Engineer: The target is a pyrroline-5-carboxylate reductase dimerisation domain-containing protein from Alphaproteobacteria, possibly just one domain: MSQHAQIVRAMPNTPAAVMRGITVYVPNGNVPKQQAGVCGELLSSVGESVSIDDEGLMDAVTAVSGSGPAYVFLVIEAMAKAGIMSGLPPELAMRLARATVSGSGELARLSEETADQLRINVTSPGGTTAAALNVLMSDDGIQPIFDEAIKAAAKRSKELAG

The starting nanobody, numbered sequentially along its chain, is: EVQLVESGGGLVQPGGSLRLSCAASGYTVSDWITGWYRQAPGKGREFVAAISWLGGTNYADSVKGRFTISRDNSKNTVYLQMNSLRAEDTAVYYCAAADLSSYVTSYWGQGTQVTVSS

Here is the predicted structure of the unmutated complex.
């Protein structure tokens, strides 16, 4: 009769609660590879799991997937608020924003295509999506904001680990 | 100390049913993930089913529609109801649990034998 305990440093995220999480883990040098693999299989039961060798990456991992659900919820808020400013009733604006983000996330999860290809697929030349993307993809758009947000989150994660 | 004790295994004919129990101590089953794994002779251990702390469930394709994972929080016990059993389900079934935190330790029971045979 045996019971086994294995210790693996991990960074899960809150969508694991609905079986849609991603957990990044680092086997430490004192945990045999086989035991680390068994721990990874258990982590995969609530979503995806990814093993990495470089513990120095865990602050960046935290900034992306650990804090990331909050960024997604903020996108839902922003879409709804902008929709209200364009004339939508508040209840409808939020329903549209939640359903769109949820459905697009599921499409991204199920599709074999890259995120940029999925974006291109829903963008007709000269259409409404193209007009919005010109704003979002500009030099003052979403990329430099995310660069700074991820940098700040990773820096804070490093400070909290000491 | 975290402990997991499986029970409910036995010999059953094809098409029959069994319910496995995983009695847990040292943690609260509604706070952790708990899963079932199995290992047939000469084969690797494979995932069967899992239940999250919020009651979400996941199943291996080979058992979907036939097996159901559930829990009884008042008894601190996780169950695996196995219906429509087949010879290929013959294995030692293990219960496993983990807390999803910054450091994950997994705990495993000793296993219970399920044999599906005419």
């Amino acid at each position: 009769m045996s019971q086994h305990a294995q210790i693996v440093r991990a960074m899960p995220n809150t969508p694991a609660a609905v079986m849609r999480g991603i957990t990044v883990y680092v086997p430490n040098g004192n945990v045999p590879k086989q035991q680390a693999g068994v721990c990874g299989e258990l982590l995969s039961s609530v979503g995806e799991s990814v093993s990495i060798d470089d513990e120095g990456l865990m602050d960046a991992v935290t900034a992306v997937s650990g804090s990331g659900p909050a960024y997604v919820f903020l996108v839902i808020e922003a879409m709804a608020k902008a929709g209200i400013m364009s004339g939508l009733p508040p209840e409808l604006a939020m329903r549209l924003a939640r359903a769109t983000v949820s459905g697009s996330g599921e499409l991204a999860r199920l599709s074999e295509e890259t995120a940029d290809q999925l974006r291109i697929n829903v963008t007709s030349p000269g259409g409404t999506t193209a007009a919005a993307l010109n704003v979002l993809m500009s030099d003052d758009g979403i990329q430099p904001i995310f660069d700074e947000a991820i940098k700040a989150a990773a820096k804070r994660s490093k400070e909290l680990a000491g | 100390e975290v402990q997991l004790v499986e029970s409910g295994g036995g010999l059953v004919q094809p098409g029959g049913s069994l319910r496995l129990s995983c009695a847990a101590s040292g943690y609260t089953v509604s706070d952790w993930i708990t899963g079932w794994y199995r290992q047939a002779p000469g084969k690797g251990r494979e995932f069967v089913a899992a239940i999250s702390w919020l009651g979400g469930t996941n199943y291996a394709d080979s058992v979907k529609g036939r097996f159901t994972i559930s829990r009884d929080n008042s008894k601190n016990t996780v169950y695996l109801q196995m219906n429509s059993l087949r010879a290929e389900d013959t294995a030692v079934y293990y219960c496993a649990a983990a807390d999803l935190s910054s450091y994950v330790t997994s705990y495993w029971g000793q296993g219970t034998q399920v044999t599906v045979s005419s």

Analyst: Every structure and outcome here is a computational prediction, with nothing measured in a lab.

Engineer: Does Asn58→Arg/Ala96→Lys/Tyr107→Ser, in the binder's CDR2 and CDR3, weaken binding? The starting design docks too uncertainly to assign contacts.

Analyst: Yes, it is predicted to. Docking remains uncertain, so no contact explains why. The starting design stays the baseline.

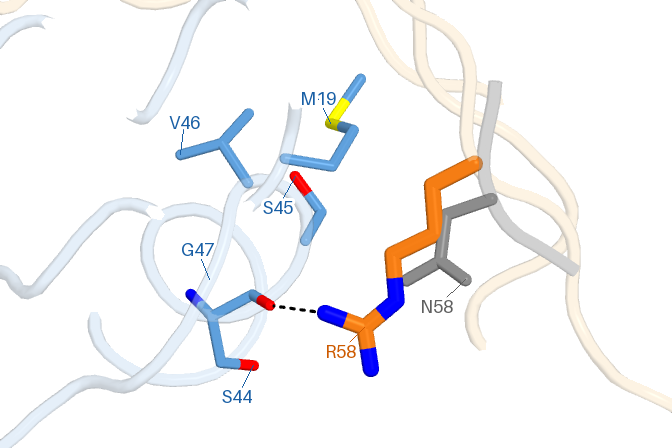
Asn58→Arg near target Met19 and Ser45, with old side chains gray, new ones orange and target residues blue. Throughout, dashed lines are the polar contacts of just the one model drawn; a bond that most other predictions lack is treated as absent in the text.

Engineer: Does Gly56→Phe/Ser102→Pro/Tyr103→Asp, at equally unplaced CDR2 and CDR3 positions, improve or spoil binding?

Analyst: Predicted binding improves greatly, making this the baseline. Phe56 meets target Val18, and Pro102 meets target Met11. Asp103 forms a salt bridge with target Arg9 and a backbone hydrogen bond with Ala10. Hydrophobic and charge matching may both help, though no edit is isolated.

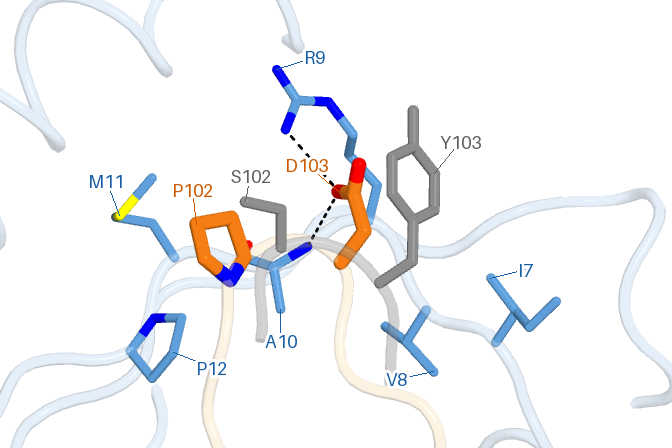
Tyr103→Asp and Ser102→Pro beside target Ile7 through Pro12.

Engineer: CDR3's Ala98 rests against target Leu42. Is binding preserved with Ala98→Gly?

Analyst: No, the prediction is weaker, and docking becomes uncertain. Glycine removes a methyl group and may loosen the loop.

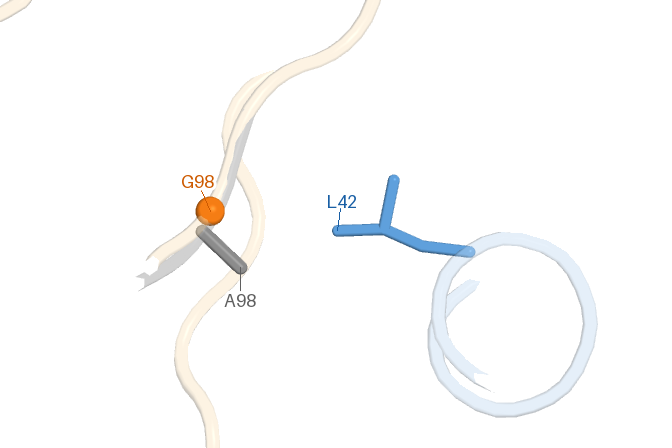
Ala98→Gly beside target Leu42.

Engineer: Binder Ala50 grazes target Met19 and Ser45, Ser101 grazes target Pro12, and Ser106 bonds backbone to backbone with target Gln6. True or false: Ala50→Val/Ser101→Asn/Ser106→Tyr weakens binding.

Analyst: False, predicted binding strengthens, and this becomes the baseline. Val50 packs against target Met19, Ser45 and Val46, while Asn101 still only grazes. Tyr106 keeps the backbone bond, lies against target Gln6, Val8, Cys39 and Leu42, and hydrogen-bonds to Gln35's backbone. The larger residues at 50 and 106 probably fill space along the target's helix.

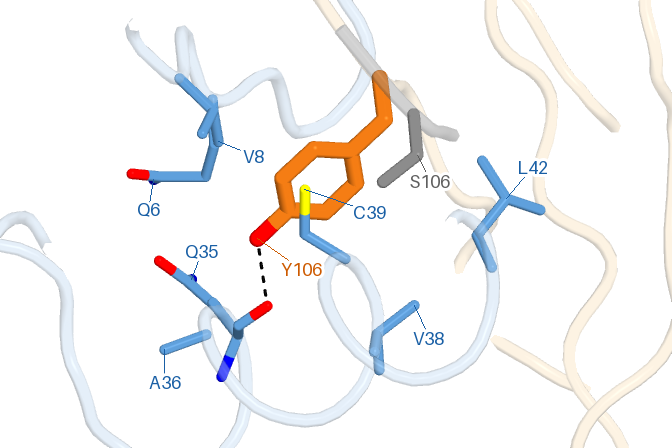
Ser106→Tyr among target Gln6, Val8, Gln35, Cys39 and Leu42.

Engineer: Binder Val104 bonds to target Val8's backbone and touches Ala10 and Pro12, between the Asp103 salt bridge and the Tyr106 contacts. Does Asp103→Phe/Val104→Tyr/Tyr106→Lys weaken binding?

Analyst: Yes, sharply in the prediction. The salt bridge disappears, along with backbone bonds to target Ala10 and Val8, and Lys106 packs only against target Leu42. CDR3 probably pairs less well with the target's strand.

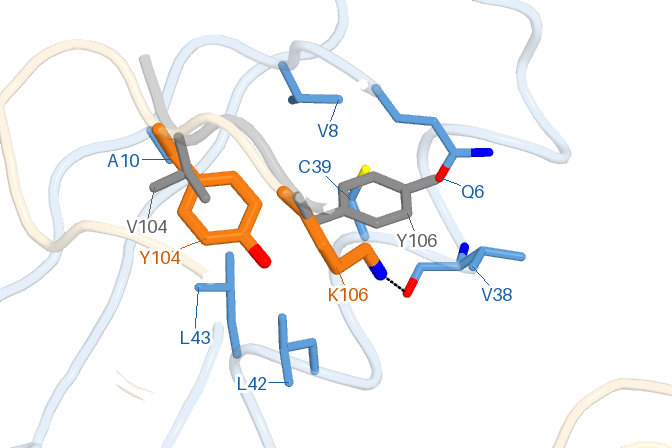
Tyr106→Lys and Val104→Tyr near target Val8, Ala10, Leu42 and Leu43.

Engineer: Binder Ser52 hydrogen-bonds to target Ala17's backbone, Phe56 covers target Val18, and Val104 lines the strand. Does Ser52→Asp/Phe56→Asn/Val104→Asn help or hurt?

Analyst: It is predicted to hurt badly, leaving no reliable docking. Charged and polar groups plausibly suit these hydrophobic patches poorly.

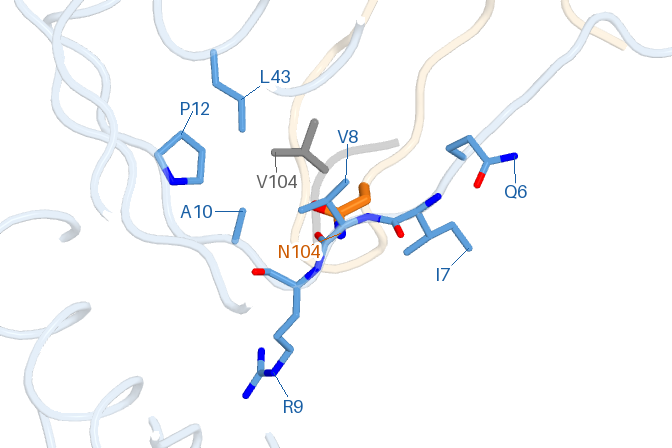
Val104→Asn, overlaid on the baseline's pose, near target Val8, Ala10 and Pro12.

Engineer: CDR3's Thr105 touches target Ile7. Does binding survive Thr105→Arg?

Analyst: Yes, it is essentially preserved in the model. Arg105 still touches Ile7, perhaps with its charge left in solvent. The baseline keeps threonine.

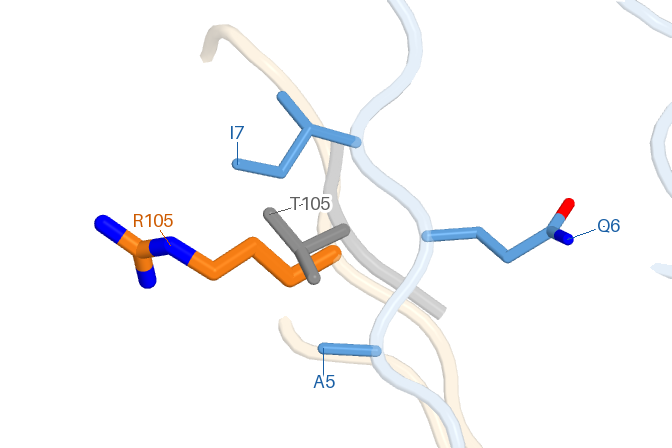
Thr105→Arg beside target Ala5, Gln6 and Ile7.

Engineer: Binder Thr57 skims target Met19, Asp103 pairs with target Arg9, and Tyr106 spans strand and helix. True or false: Thr57→Arg/Asp103→Ile/Tyr106→Lys weakens binding.

Analyst: True, predicted binding falls steeply. Arg57 still skims, Ile103 hardly engages, and Lys106 loses target Val8 and Gln35. Even unedited Val104 loses its backbone bond, again suggesting disrupted strand pairing.

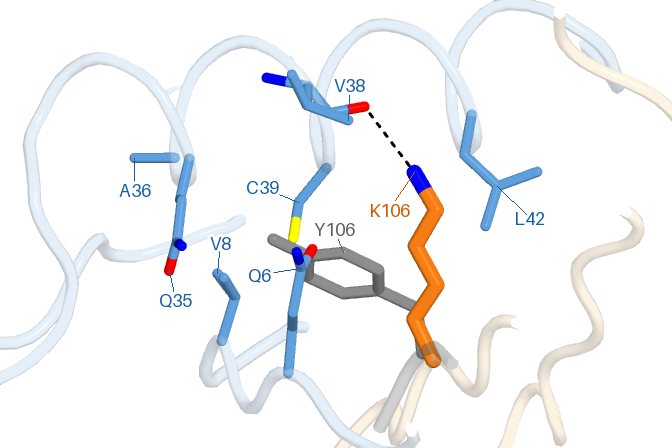
Tyr106→Lys near target Val8, Gln35, Val38 and Leu42.

Engineer: CDR2's Asn58 touches target Met19 and hydrogen-bonds to Ser45's backbone. Does Asn58→Leu weaken binding?

Analyst: Yes, by a large predicted margin. Leu58 keeps Met19, but its side chain cannot hydrogen-bond. Binder Phe47 also loses a bond to target Glu41, and Val50 leaves target Val46, so this edge may have shifted.

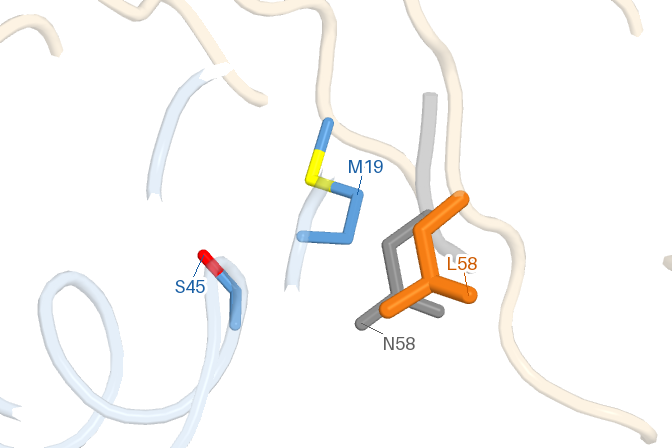
Asn58→Leu beside target Met19 and Ser45.

Engineer: CDR1's Ile33 contacts target Leu42 and Val46, Phe56 covers target Val18, and Tyr106 reaches target Gln35. Is Ile33→Leu/Phe56→Leu/Tyr106→Leu better or worse?

Analyst: Much worse, by prediction. Leu33 and Leu56 keep those partners, but Leu106 loses the Gln35 bond and packing against target Gln6 and Val8. Hydrophobicity alone seems insufficient, though the edits' shares are unknown.

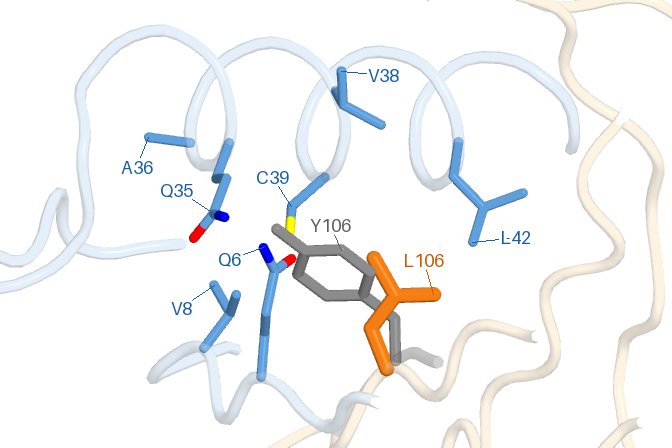
Tyr106→Leu near target Gln6, Val8, Cys39 and Leu42.

Engineer: CDR3's Tyr107 sits against target Ala5. Is binding preserved with Tyr107→Leu?

Analyst: Preserved and improved in the prediction, so it joins the baseline. Leu107 still touches Ala5. Framework Arg45 gains a salt bridge with target Glu41, and binder Ala96 and Ala98 settle against target Leu42, perhaps because leucine allows closer seating. Binder Asn58 and Phe47 lose their hydrogen bonds, so those losses may not explain the Leu58 result.

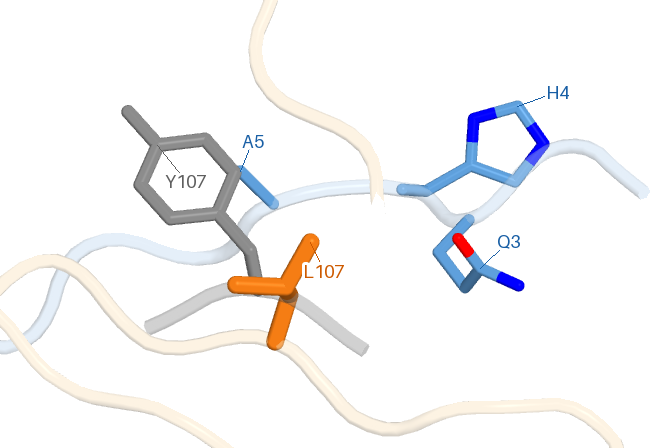
Tyr107→Leu beside target Gln3, His4 and Ala5.

Engineer: Binder Val50 contacts target Met19 and Ser45, while Ala96 and Ala98 meet target Leu42. True or false: Val50→Ser/Ala96→Val/Ala98→Phe weakens binding.

Analyst: True, predicted binding drops heavily, and docking becomes unreliable. The bigger residues may crowd Leu42, or serine may give up useful packing.

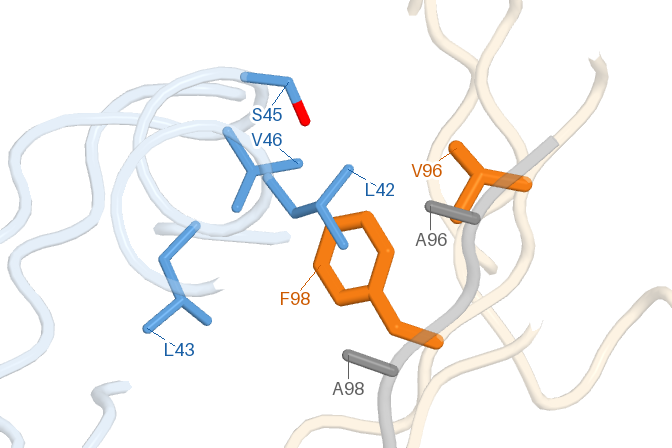
Ala98→Phe and Ala96→Val near target Leu42 and Val46.

Engineer: CDR2's Trp53 covers target Ala16 and Ala17. Does Trp53→Phe weaken binding?

Analyst: Yes, it is expected to. Phe53 reaches only Ala17, suggesting that the larger indole ring is needed to span both.

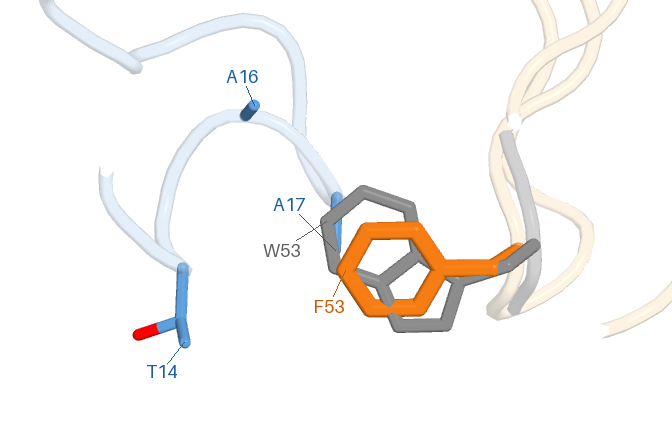
Trp53→Phe near target Thr14, Ala16 and Ala17.

Engineer: Binder Trp53 and Leu54 share target Ala17, and Tyr106 bonds to target Gln35. Does Trp53→Phe/Leu54→Phe/Tyr106→Phe improve or spoil binding?

Analyst: It spoils predicted binding severely. Phe53 again misses target Ala16, while Phe54 keeps Ala17. Phe106, lacking a hydroxyl, loses the Gln35 bond and leans toward target Val38 and Leu42. The drop exceeds that of Trp53→Phe alone, so one or both added edits probably contribute.

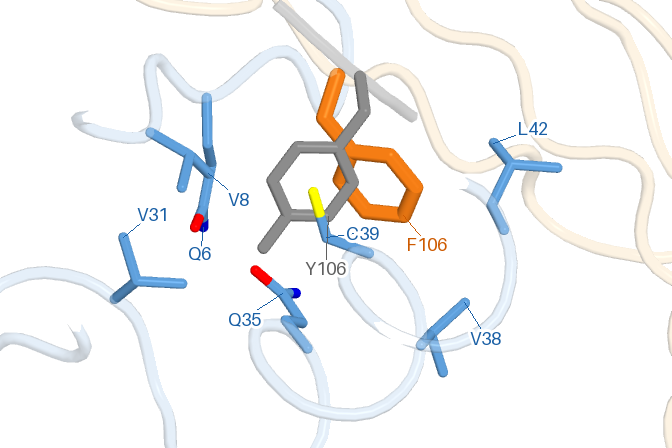
Tyr106→Phe near target Gln35, Val38, Cys39 and Leu42.

Engineer: Binder Tyr106 packs against target Gln6, Val8 and Cys39, besides bonding to Gln35. Is binding preserved with Tyr106→Leu alone?

Analyst: No, it is reduced in the model. Leu106 retains Val8, Cys39 and the Gln6 backbone bond, but loses Gln6 packing and the Gln35 bond. Tyrosine's reach and hydroxyl both seem useful.

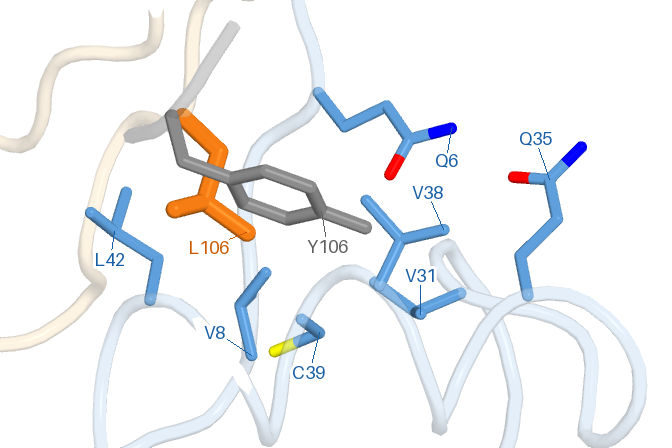
Tyr106→Leu near target Gln6, Val8, Gln35 and Cys39.

Engineer: Binder Ser52 bonds to target Ala17, Val104 touches target Val8, Ala10 and Pro12, and Leu107 meets target Ala5. True or false: Ser52→Thr/Val104→Ile/Leu107→Tyr weakens binding.

Analyst: True, predicted binding is far weaker. Thr52 adds target Met19, Ile104 trades packing on target Val8 for Leu43, and Tyr107 keeps Ala5. The salt bridge to target Glu41 disappears. Undoing the favorable Leu107 edit probably contributes, and added bulk at 52 or 104 may too.

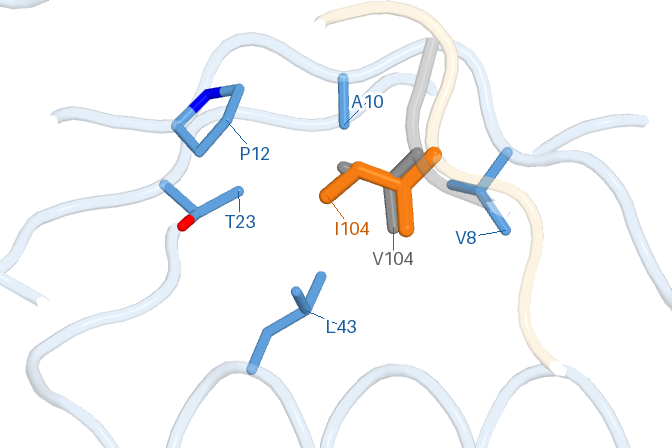
Val104→Ile near target Val8, Ala10, Pro12 and Leu43.

Engineer: Which design comes out best?

Analyst: The baseline carrying Ala50→Val/Gly56→Phe/Ser101→Asn/Ser102→Pro/Tyr103→Asp/Ser106→Tyr/Tyr107→Leu, which docks confidently and is predicted to bind far better than the start: EVQLVESGGGLVQPGGSLRLSCAASGYTVSDWITGWYRQAPGKGREFVAVISWLGFTNYADSVKGRFTISRDNSKNTVYLQMNSLRAEDTAVYYCAAADLNPDVTYLWGQGTQVTVSS

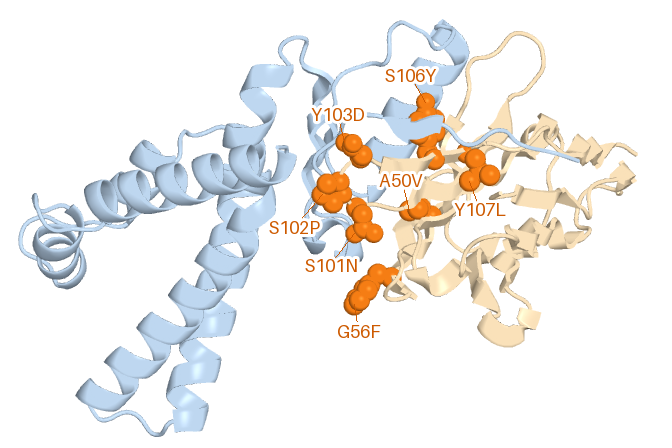
The final complex, with target pale blue, binder pale orange and changed side chains as orange spheres.

Engineer: What does this target want from a binder?

Analyst: The predictions favor a CDR3 that pairs with the target's Gln6–Val8 strand through binder Val104 and Tyr106. Single edits support tyrosine at 106 and leucine at 107, while 105 tolerates arginine. Evidence for Pro102 against target Met11, and an acid at 103 facing target Arg9, comes only from combined edits.

In CDR2, they favor tryptophan at 53 over target Ala16 and Ala17, and asparagine at 58, with less direct support for Val50 and Phe56 against target Met19 and Val18. Along the target's helix, binder Ile33 and small alanines at 96 and 98 meet Leu42, while framework Arg45 pairs with target Glu41.

The models disfavor glycine at 98, phenylalanine at 53, and leucine at 58 or 106. Combinations that remove Asp103, put polar groups on the hydrophobic patches or add bulk beside target Leu42 also fare poorly.